# Editing a nanobody against a DUF1398 family protein

The surface this nanobody covers, on a DUF1398 family protein from Enterobacteriaceae, consists of strands and adjoining loops, with aromatic and aliphatic side chains lying among lysines and aspartates. All structures and binding effects here are computed predictions, not experimental findings.

Target sequence: MEFNEMIHGLFQQVRSKSNFFRFLTDLKHNNVSYYIYFVATGNVKIVTKADTYISMKSHRGLIKINAHASSGLAQIAAKRHFTGITEFDQYCQELARAGVFKWVVDIEDETRHYWSKDNTLLHTENFIKPT

Starting nanobody: QVQLQESGGGLVQPGGSLRLSCAASGRLPSTYSMSWFRQAPGKEREFVAVAEWGGDETFYADSVQGRFTVSRDDAKNTVYLQMNSLKPEDTAVYYCAITLILRGGRFKTYWGQGTQVTVSS

Here is the predicted structure of the unmutated complex.
């Protein structure tokens, strides 16, 4: 199986019904360093430890990113989503209103960082591991 | 170490066009974003445009949307800003920037020295 096809498969599995930490483990085993989710397009860029990348194009509709970025709104959007109040589509809409251009998931550190268009860090979170 | 060199600024009449270039030299990974900022006298530096690697993720400030086009030539490590339909309010020093994403969610931004764009009637 080609490397690109394997990585696409891992991202499809997490969408259907995921154990998120198994997904992170599989990415780590496949030499993935981090990935970037672009809020406006839904596109993902996956970057390896060898400094190569894969682009995954989305068919999702475009979302306009608010020109004014707000760390407080980004934090609220993330908290609402990860405590179960919002589904993924609403999470993206709330992040867009907060001025979040992209978020970066670091596989080794198990962190998510939210960035504005001008590369201001708006919010950082660590993943909570299940027991 | 990364070094950035802007060029292409100048004096232009309202409605005119300019094309800015920014060439990066030094050791770069294959994955970095290139962006343009500007600063008018007495104002804060503001975002203008960003081009992510691969060329398919571009974004613009609302004030320049539809008039400015950012592009990049990754073989030359060069970003361009095509500025059309220029207005006096576009007068500023234009800076290019390269942003690397580091481990732990940190980033490193390298700035050019800036190039002056003056739009006067």
């Amino acid at each position: 199986m080609e490397f690109n096809e394997m990585i696409h498969g891992l991202f499809q599995q997490v969408r259907s019904k995921s154990n998120f930490f198994r997904f992170l483990t599989d990415l780590k085993h496949n030499n993935v360093s981090y990935y970037i989710y672009f809020v406006a397009t839904g596109n993902v860029k996956i970057v390896t430890k060898a400094d190569t990348y894969i682009s995954m194009k989305s068919h999702r509709g475009l979302i306009k990113i608010n020109a004014h970025a707000s760390s407080g709104l980004a934090q609220i959007a993330a908290k609402r989503h990860f405590t179960g109040i919002t589904e993924f589509d609403q999470y993206c809409q709330e992040l867009a209103r907060a001025g979040v251009f992209k978020w970066v998931v670091d596989i080794e550190d198990e962190t998510r960082h939210y960035w504005s268009k001008d590369n201001t860090l708006l919010h950082t979170e660590n993943f909570i591991k299940p027991t | 170490q990364v070094q950035l060199q802007e060029s292409g600024g100048g004096l232009v009449q309202p409605g005119g066009s300019l094309r800015l270039s920014c060439a990066a030299s030094g050791r770069l990974p294959s994955t970095y974003s290139m962006s343009w900022f500007r600063q008018a006298p007495g104002k804060e530096r503001e975002f203008v445009a960003v081009a992510e690697w691969g060329g398919d993720e571009t974004f613009y400030a609302d004030s320049v949307q539809g008039r400015f086009t950012v592009s990049r030539d990754d073989a030359k490590n060069t970003v361009y800003l095509q500025m059309n339909s220029l207005k006096p309010e576009d007068t500023a020093v234009y800076y290019c920037a390269i942003t690397l994403i580091l481990r732990g969610g940190r980033f490193k931004t390298y700035w050019g020295q800036g190039t002056q764009v003056t739009v006067s009637s």

Numbering is sequential along each chain, with no antibody scheme. Initially, binder loop CDR1 meets target V47, D51 and Y53; CDR2 covers target F38, K45, F101 and K102; and CDR3 reaches target V104, W115 and N119. Each variant is compared with the parent, the best design so far, and edits carry forward only where stated.

## T31->W

T31->W ranks far worse than the parent. This CDR1 threonine rests against target V47 and Y53, whereas the variant has no reliable pose. Tryptophan may be too large for the space.

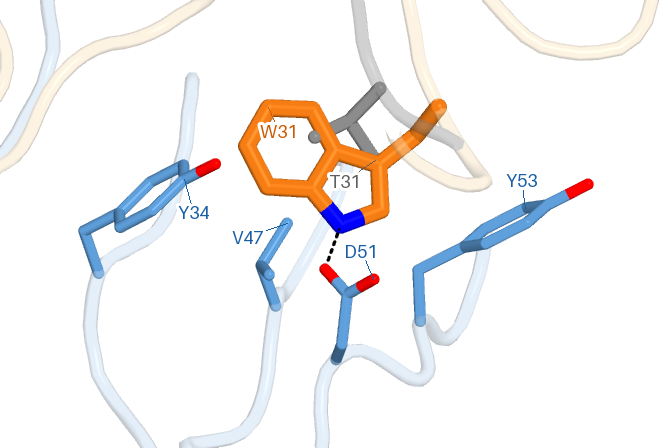
T31->W beside target V47, D51 and Y53, with the old side chain gray, the new one orange and target residues blue. Each close-up shows one of several predicted models, with close polar atoms joined by dashes; the text goes by what most predictions agree on, which may be fewer bonds.

## P29->Y, E57->I and R103->N

With P29->Y, E57->I and R103->N, predicted affinity is far lower. Binder P29 only grazes target D51, but E57 hydrogen-bonds to target T41 and N43, and R103 forms a salt bridge with target D109. Their replacements cannot reproduce those bonds, though without a dependable pose the cause stays open.

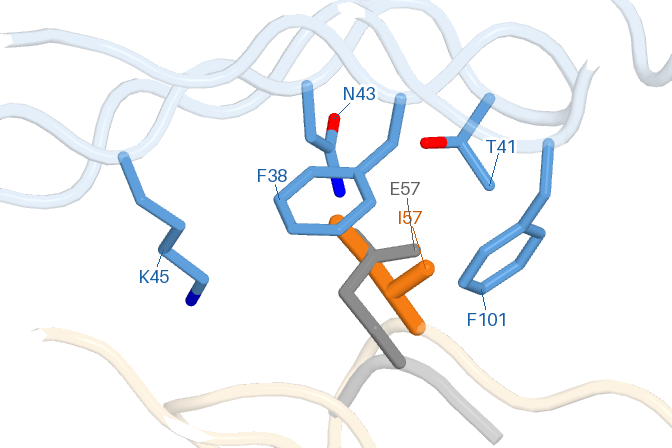
E57->I near target F38, T41 and N43.

## G54->V

G54->V is computed to be strongly unfavorable. The CDR2 glycine lightly brushes target K45 and Y53, and the variant cannot be placed reliably. The loop may need glycine's small size or backbone freedom.

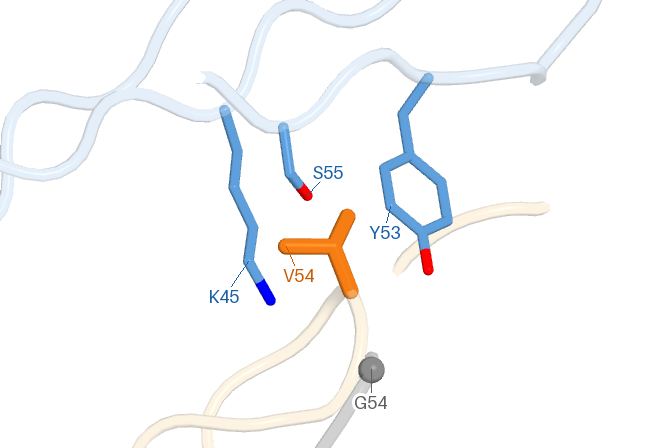
G54->V laid onto the parent's pose, near target K45, Y53 and S55.

## S33->N, E57->M and R103->N

Together, S33->N, E57->M and R103->N underperform badly in silico. Binder S33 has marginal contact with target K102 and N119, while the other edits again remove charged groups that bond to the target. No trustworthy pose emerges, and the effects cannot be separated.

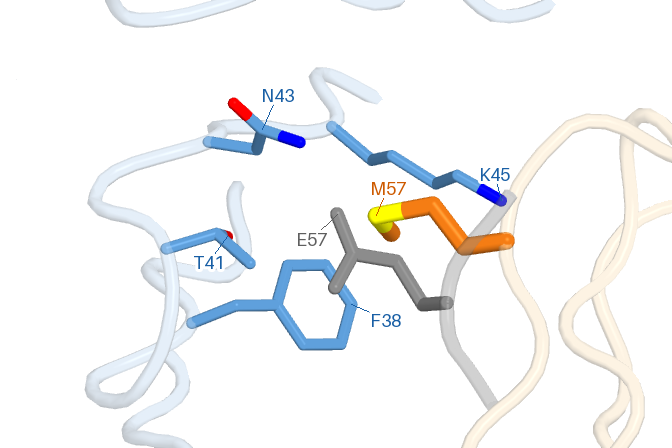
E57->M near target F38, T41 and N43.

## G54->W, I101->M and G105->V

The variant with G54->W, I101->M and G105->V ranks far worse. It enlarges two glycines that scarcely touch the target and replaces the isoleucine lying against target V104. Crowding or loop distortion is plausible, but the pose is too uncertain to tell.

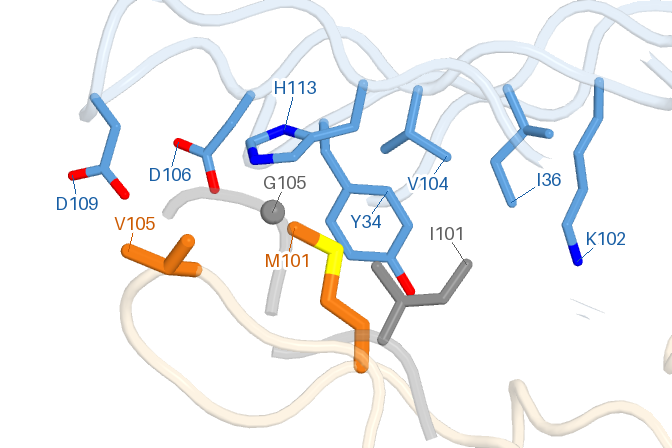
I101->M and G105->V near target V104, D106 and H113.

## E52->R

E52->R sharply lowers predicted affinity. The CDR2 glutamate lies against target F38 and F101 and pairs with target K102. Arginine would bring a positive charge beside that lysine, which may explain why no convincing pose is found.

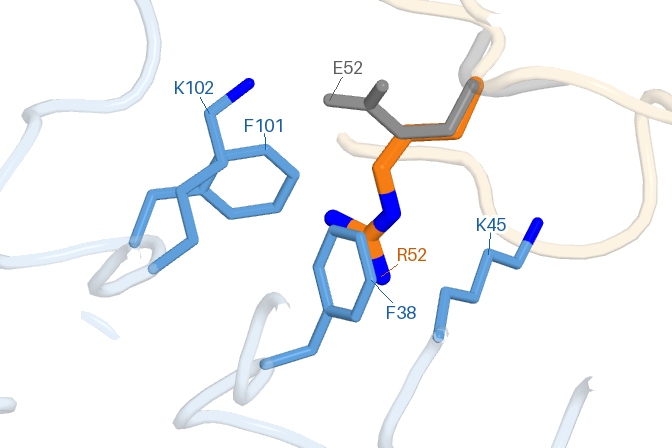
E52->R laid onto the parent's pose, near target F38, F101 and K102.

## G54->Y

G54->Y also ranks far worse. The glycine's light contact with target K45 and Y53 gives way to an unreliable pose, suggesting that a ring fits here no better than branched valine.

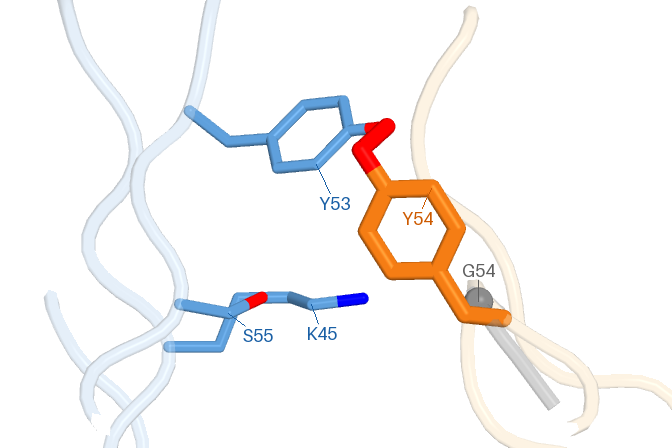
G54->Y beside target K45, Y53 and S55.

## F107->L

F107->L outperforms the parent in silico and is carried forward. The CDR3 leucine keeps phenylalanine's contact with target W115 and adds target N119, while binder I101 now reaches target Y34 and I36. The smaller side chain may let CDR3 settle closer, outweighing losses that include binder D56's salt bridge to target K45.

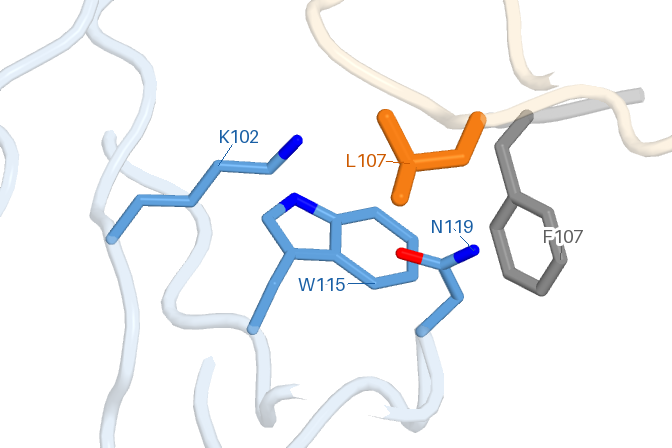
F107->L beside target K102, W115 and N119.

## D56->E

D56->E leaves predicted affinity about unchanged. The CDR2 aspartate hardly reaches target K57, whereas the longer glutamate forms a salt bridge with it. The cost of desolvating and ordering the pair may cancel the gain.

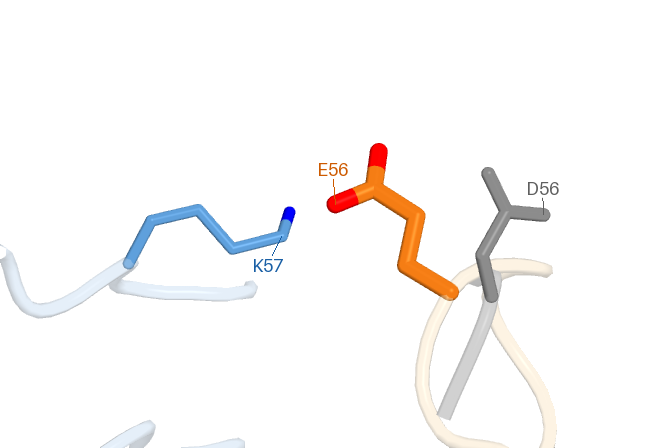
D56->E beside target K57.

## G54->D, G55->I and G104->S

Combining G54->D, G55->I and G104->S is computed to be highly unfavorable. Binder D54 pairs with target K45, and I55 meets target F38 and S55. However, binder W53 loses its contacts with target I36 and K45, and position 104 trades backbone hydrogen bonds to target D106 and H113 for a bond to target D109. The new contacts apparently fail to repay those displaced.

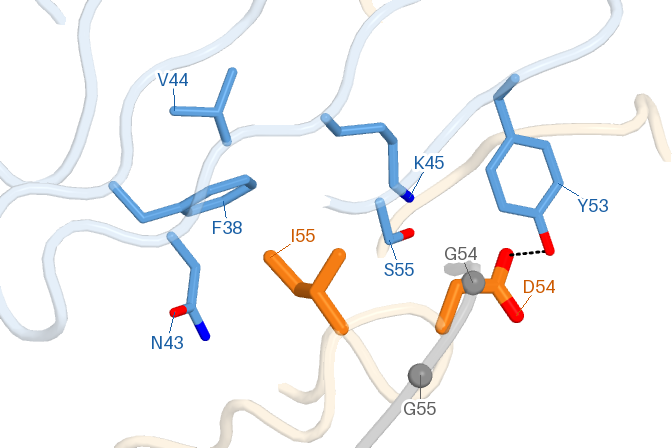
G54->D and G55->I near target F38, K45, Y53 and S55.

## G54->D

Alone, G54->D ranks worse. In this parent, the glycine backbone hydrogen-bonds to target K45 and S55. Aspartate instead makes a salt bridge and a hydrogen bond with them, while binder W53 loses its backbone bond to target K45. Backbone fit may matter more here than charge pairing.

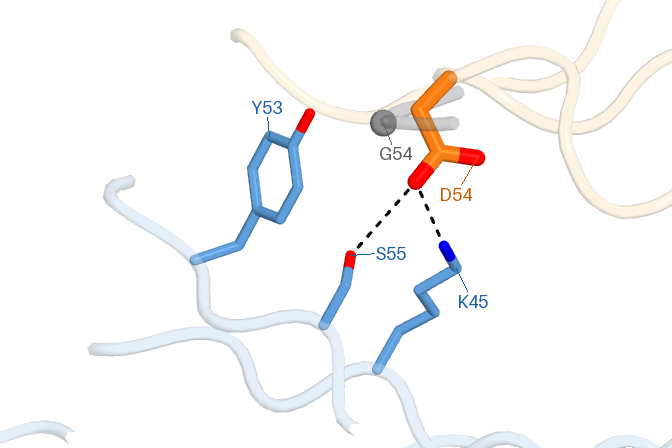
G54->D beside target K45, Y53 and S55.

## W53->T, E57->D and R106->L

Predicted affinity is higher with W53->T, E57->D and R106->L, and this variant becomes the parent. Threonine gives up tryptophan's packing against target I36, K45 and V47, but retains the backbone bond to K45 and contact with target Y53. Binder D57 hydrogen-bonds to target T41 as well as N43, and L106 lies against target H113 and W115, rings that arginine only skimmed. This comparison alone cannot apportion the credit.

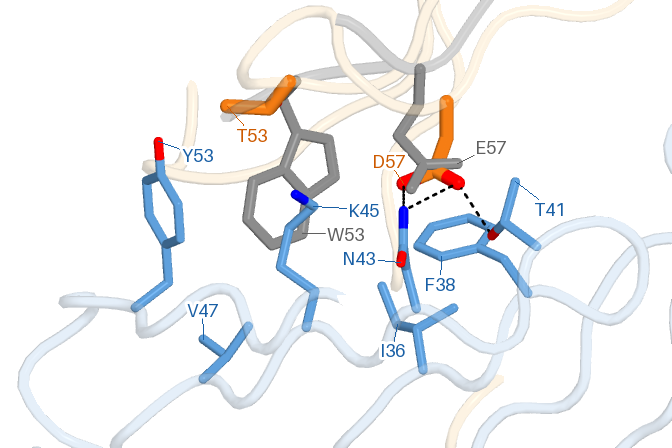
E57->D and W53->T near target T41, N43, K45 and Y53.

## G54->P and L107->P

G54->P with L107->P underperforms by a wide margin in silico. Binder P54 takes over T53's contacts with target K45 and Y53, while P107 keeps target W115 but loses K102 and N119. Proline restricts the backbone, so either loop could be strained.

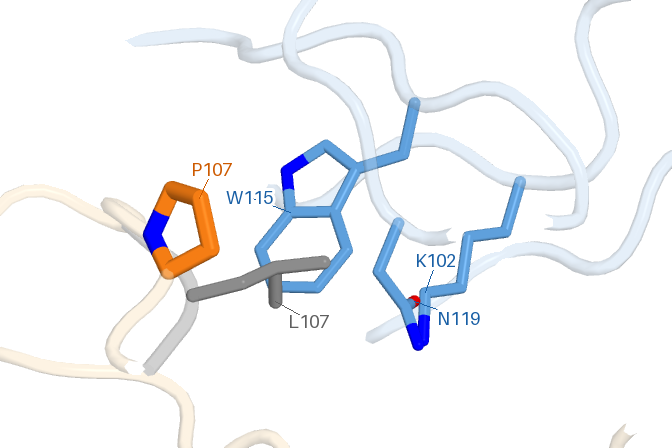
L107->P beside target K102, W115 and N119.

## E52->F, F59->Y and T99->V

E52->F, F59->Y and T99->V are jointly computed to be unfavorable. Tyrosine adds a hydrogen bond to the backbone of target I65. However, target K102 loses its salt bridge with binder E52 and its hydrogen bond with binder S33, and valine cannot keep threonine's bond to target N119. These polar losses probably dominate.

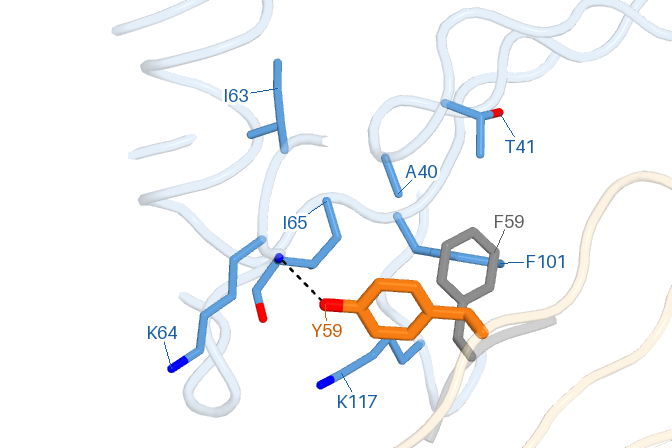
F59->Y near target A40, I65, F101 and K117.

## G54->E and L107->I

Predicted affinity is much lower with G54->E and L107->I. The parent's glycine grazes target Y53 and its leucine contacts target K102, W115 and N119, but the variant has no credible pose. Earlier results cast suspicion on losing glycine, although isoleucine is not tested separately.

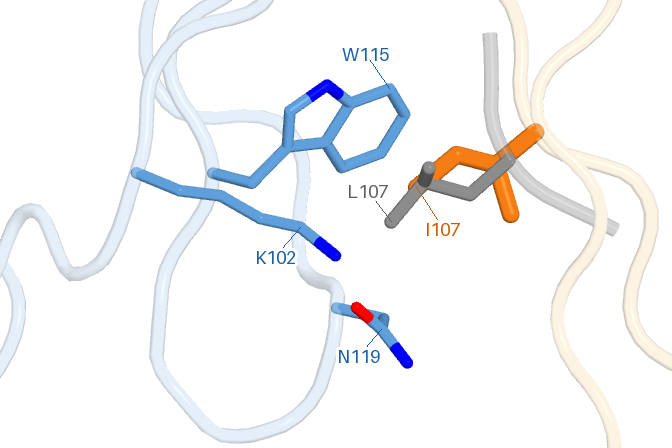
L107->I beside target K102, W115 and N119.

## S30->T

S30->T ranks about level with the parent. The CDR1 threonine loses part of serine's hydrogen bonding to target D51 but gains packing against target T52 and Y53, seemingly an even trade.

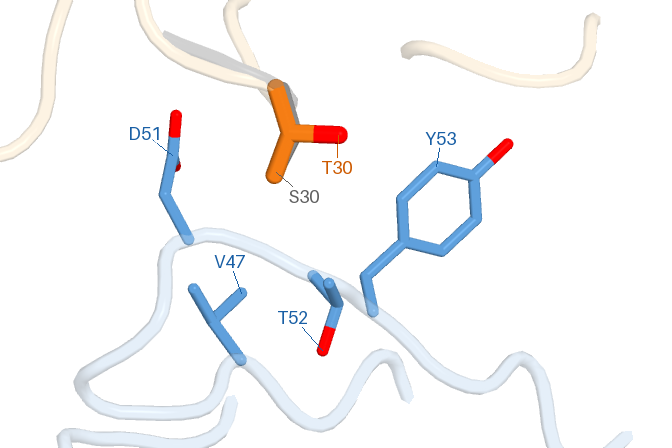
S30->T near target D51, T52 and Y53.

## D57->E and L106->R

The reversions D57->E and L106->R are computed to be roughly neutral, so the parent stays. Glutamate keeps aspartate's bonds to target T41 and N43, while arginine loses most of leucine's contact with target H113 and W115. Since undoing both costs little, W53->T probably supplies most of the earlier gain.

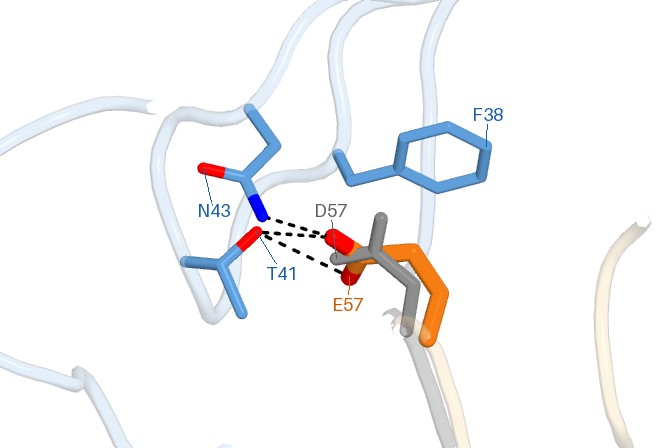
D57->E beside target F38, T41 and N43.

## T31->V and F59->Y

T31->V with F59->Y ranks better, and both edits are kept. Valine, threonine's nonpolar look-alike, extends contact from target V47 to K45 and Y53. Tyrosine retains phenylalanine's contacts with target A40 and F101, adds I65 and K117, and again hydrogen-bonds to the I65 backbone. Either edit, or both, could account for the gain.

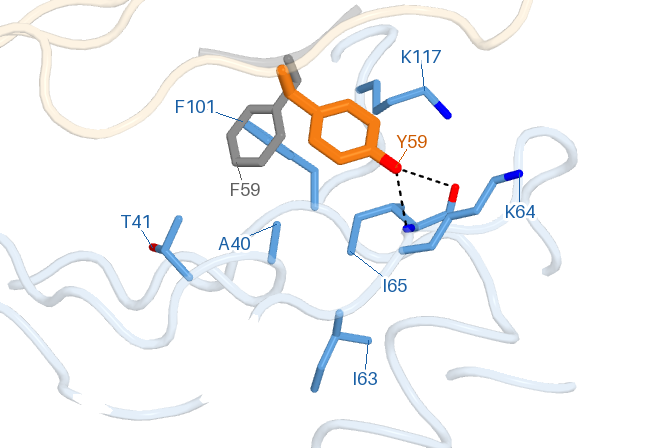
F59->Y near target A40, I65, F101 and K117.

## The resulting design

The best design carries T31->V, W53->T, E57->D, F59->Y, R106->L and F107->L. It ranks far better than the start, with a confidently predicted interface.

Final sequence: QVQLQESGGGLVQPGGSLRLSCAASGRLPSVYSMSWFRQAPGKEREFVAVAETGGDDTYYADSVQGRFTVSRDDAKNTVYLQMNSLKPEDTAVYYCAITLILRGGLLKTYWGQGTQVTVSS

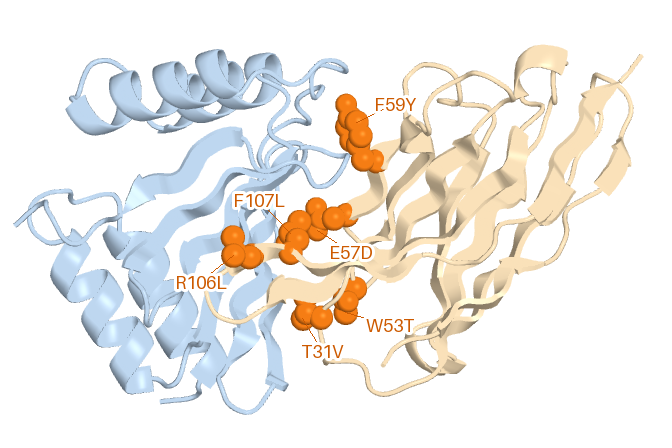
The final complex, with the target pale blue, the binder pale orange and side chains that differ from the start as orange spheres.

## What this target wants from a binder

The predictions favor moderately sized side chains against the target's hydrophobic patches: valine at binder position 31 and threonine at 53 beside target Y53, and leucine at 107 beside target W115. Binder I101 covers target Y34, I36 and V104, while tyrosine at 59 offers both a ring for target F101 and a hydroxyl for the target backbone.

The favored designs also keep their polar partners: binder E52 for target K102, either acidic residue at 57 for target T41 and N43, serine or threonine at 30 for target D51, and T99 for target N119.

Above all, the predictions favor glycine at binder position 54, since every variant replacing it ranks worse. They also argue against tryptophan at 31 and arginine at 52. Less certainly, because these edits come only in combinations, they discourage proline at 107 and replacing binder R103, G104 or G105.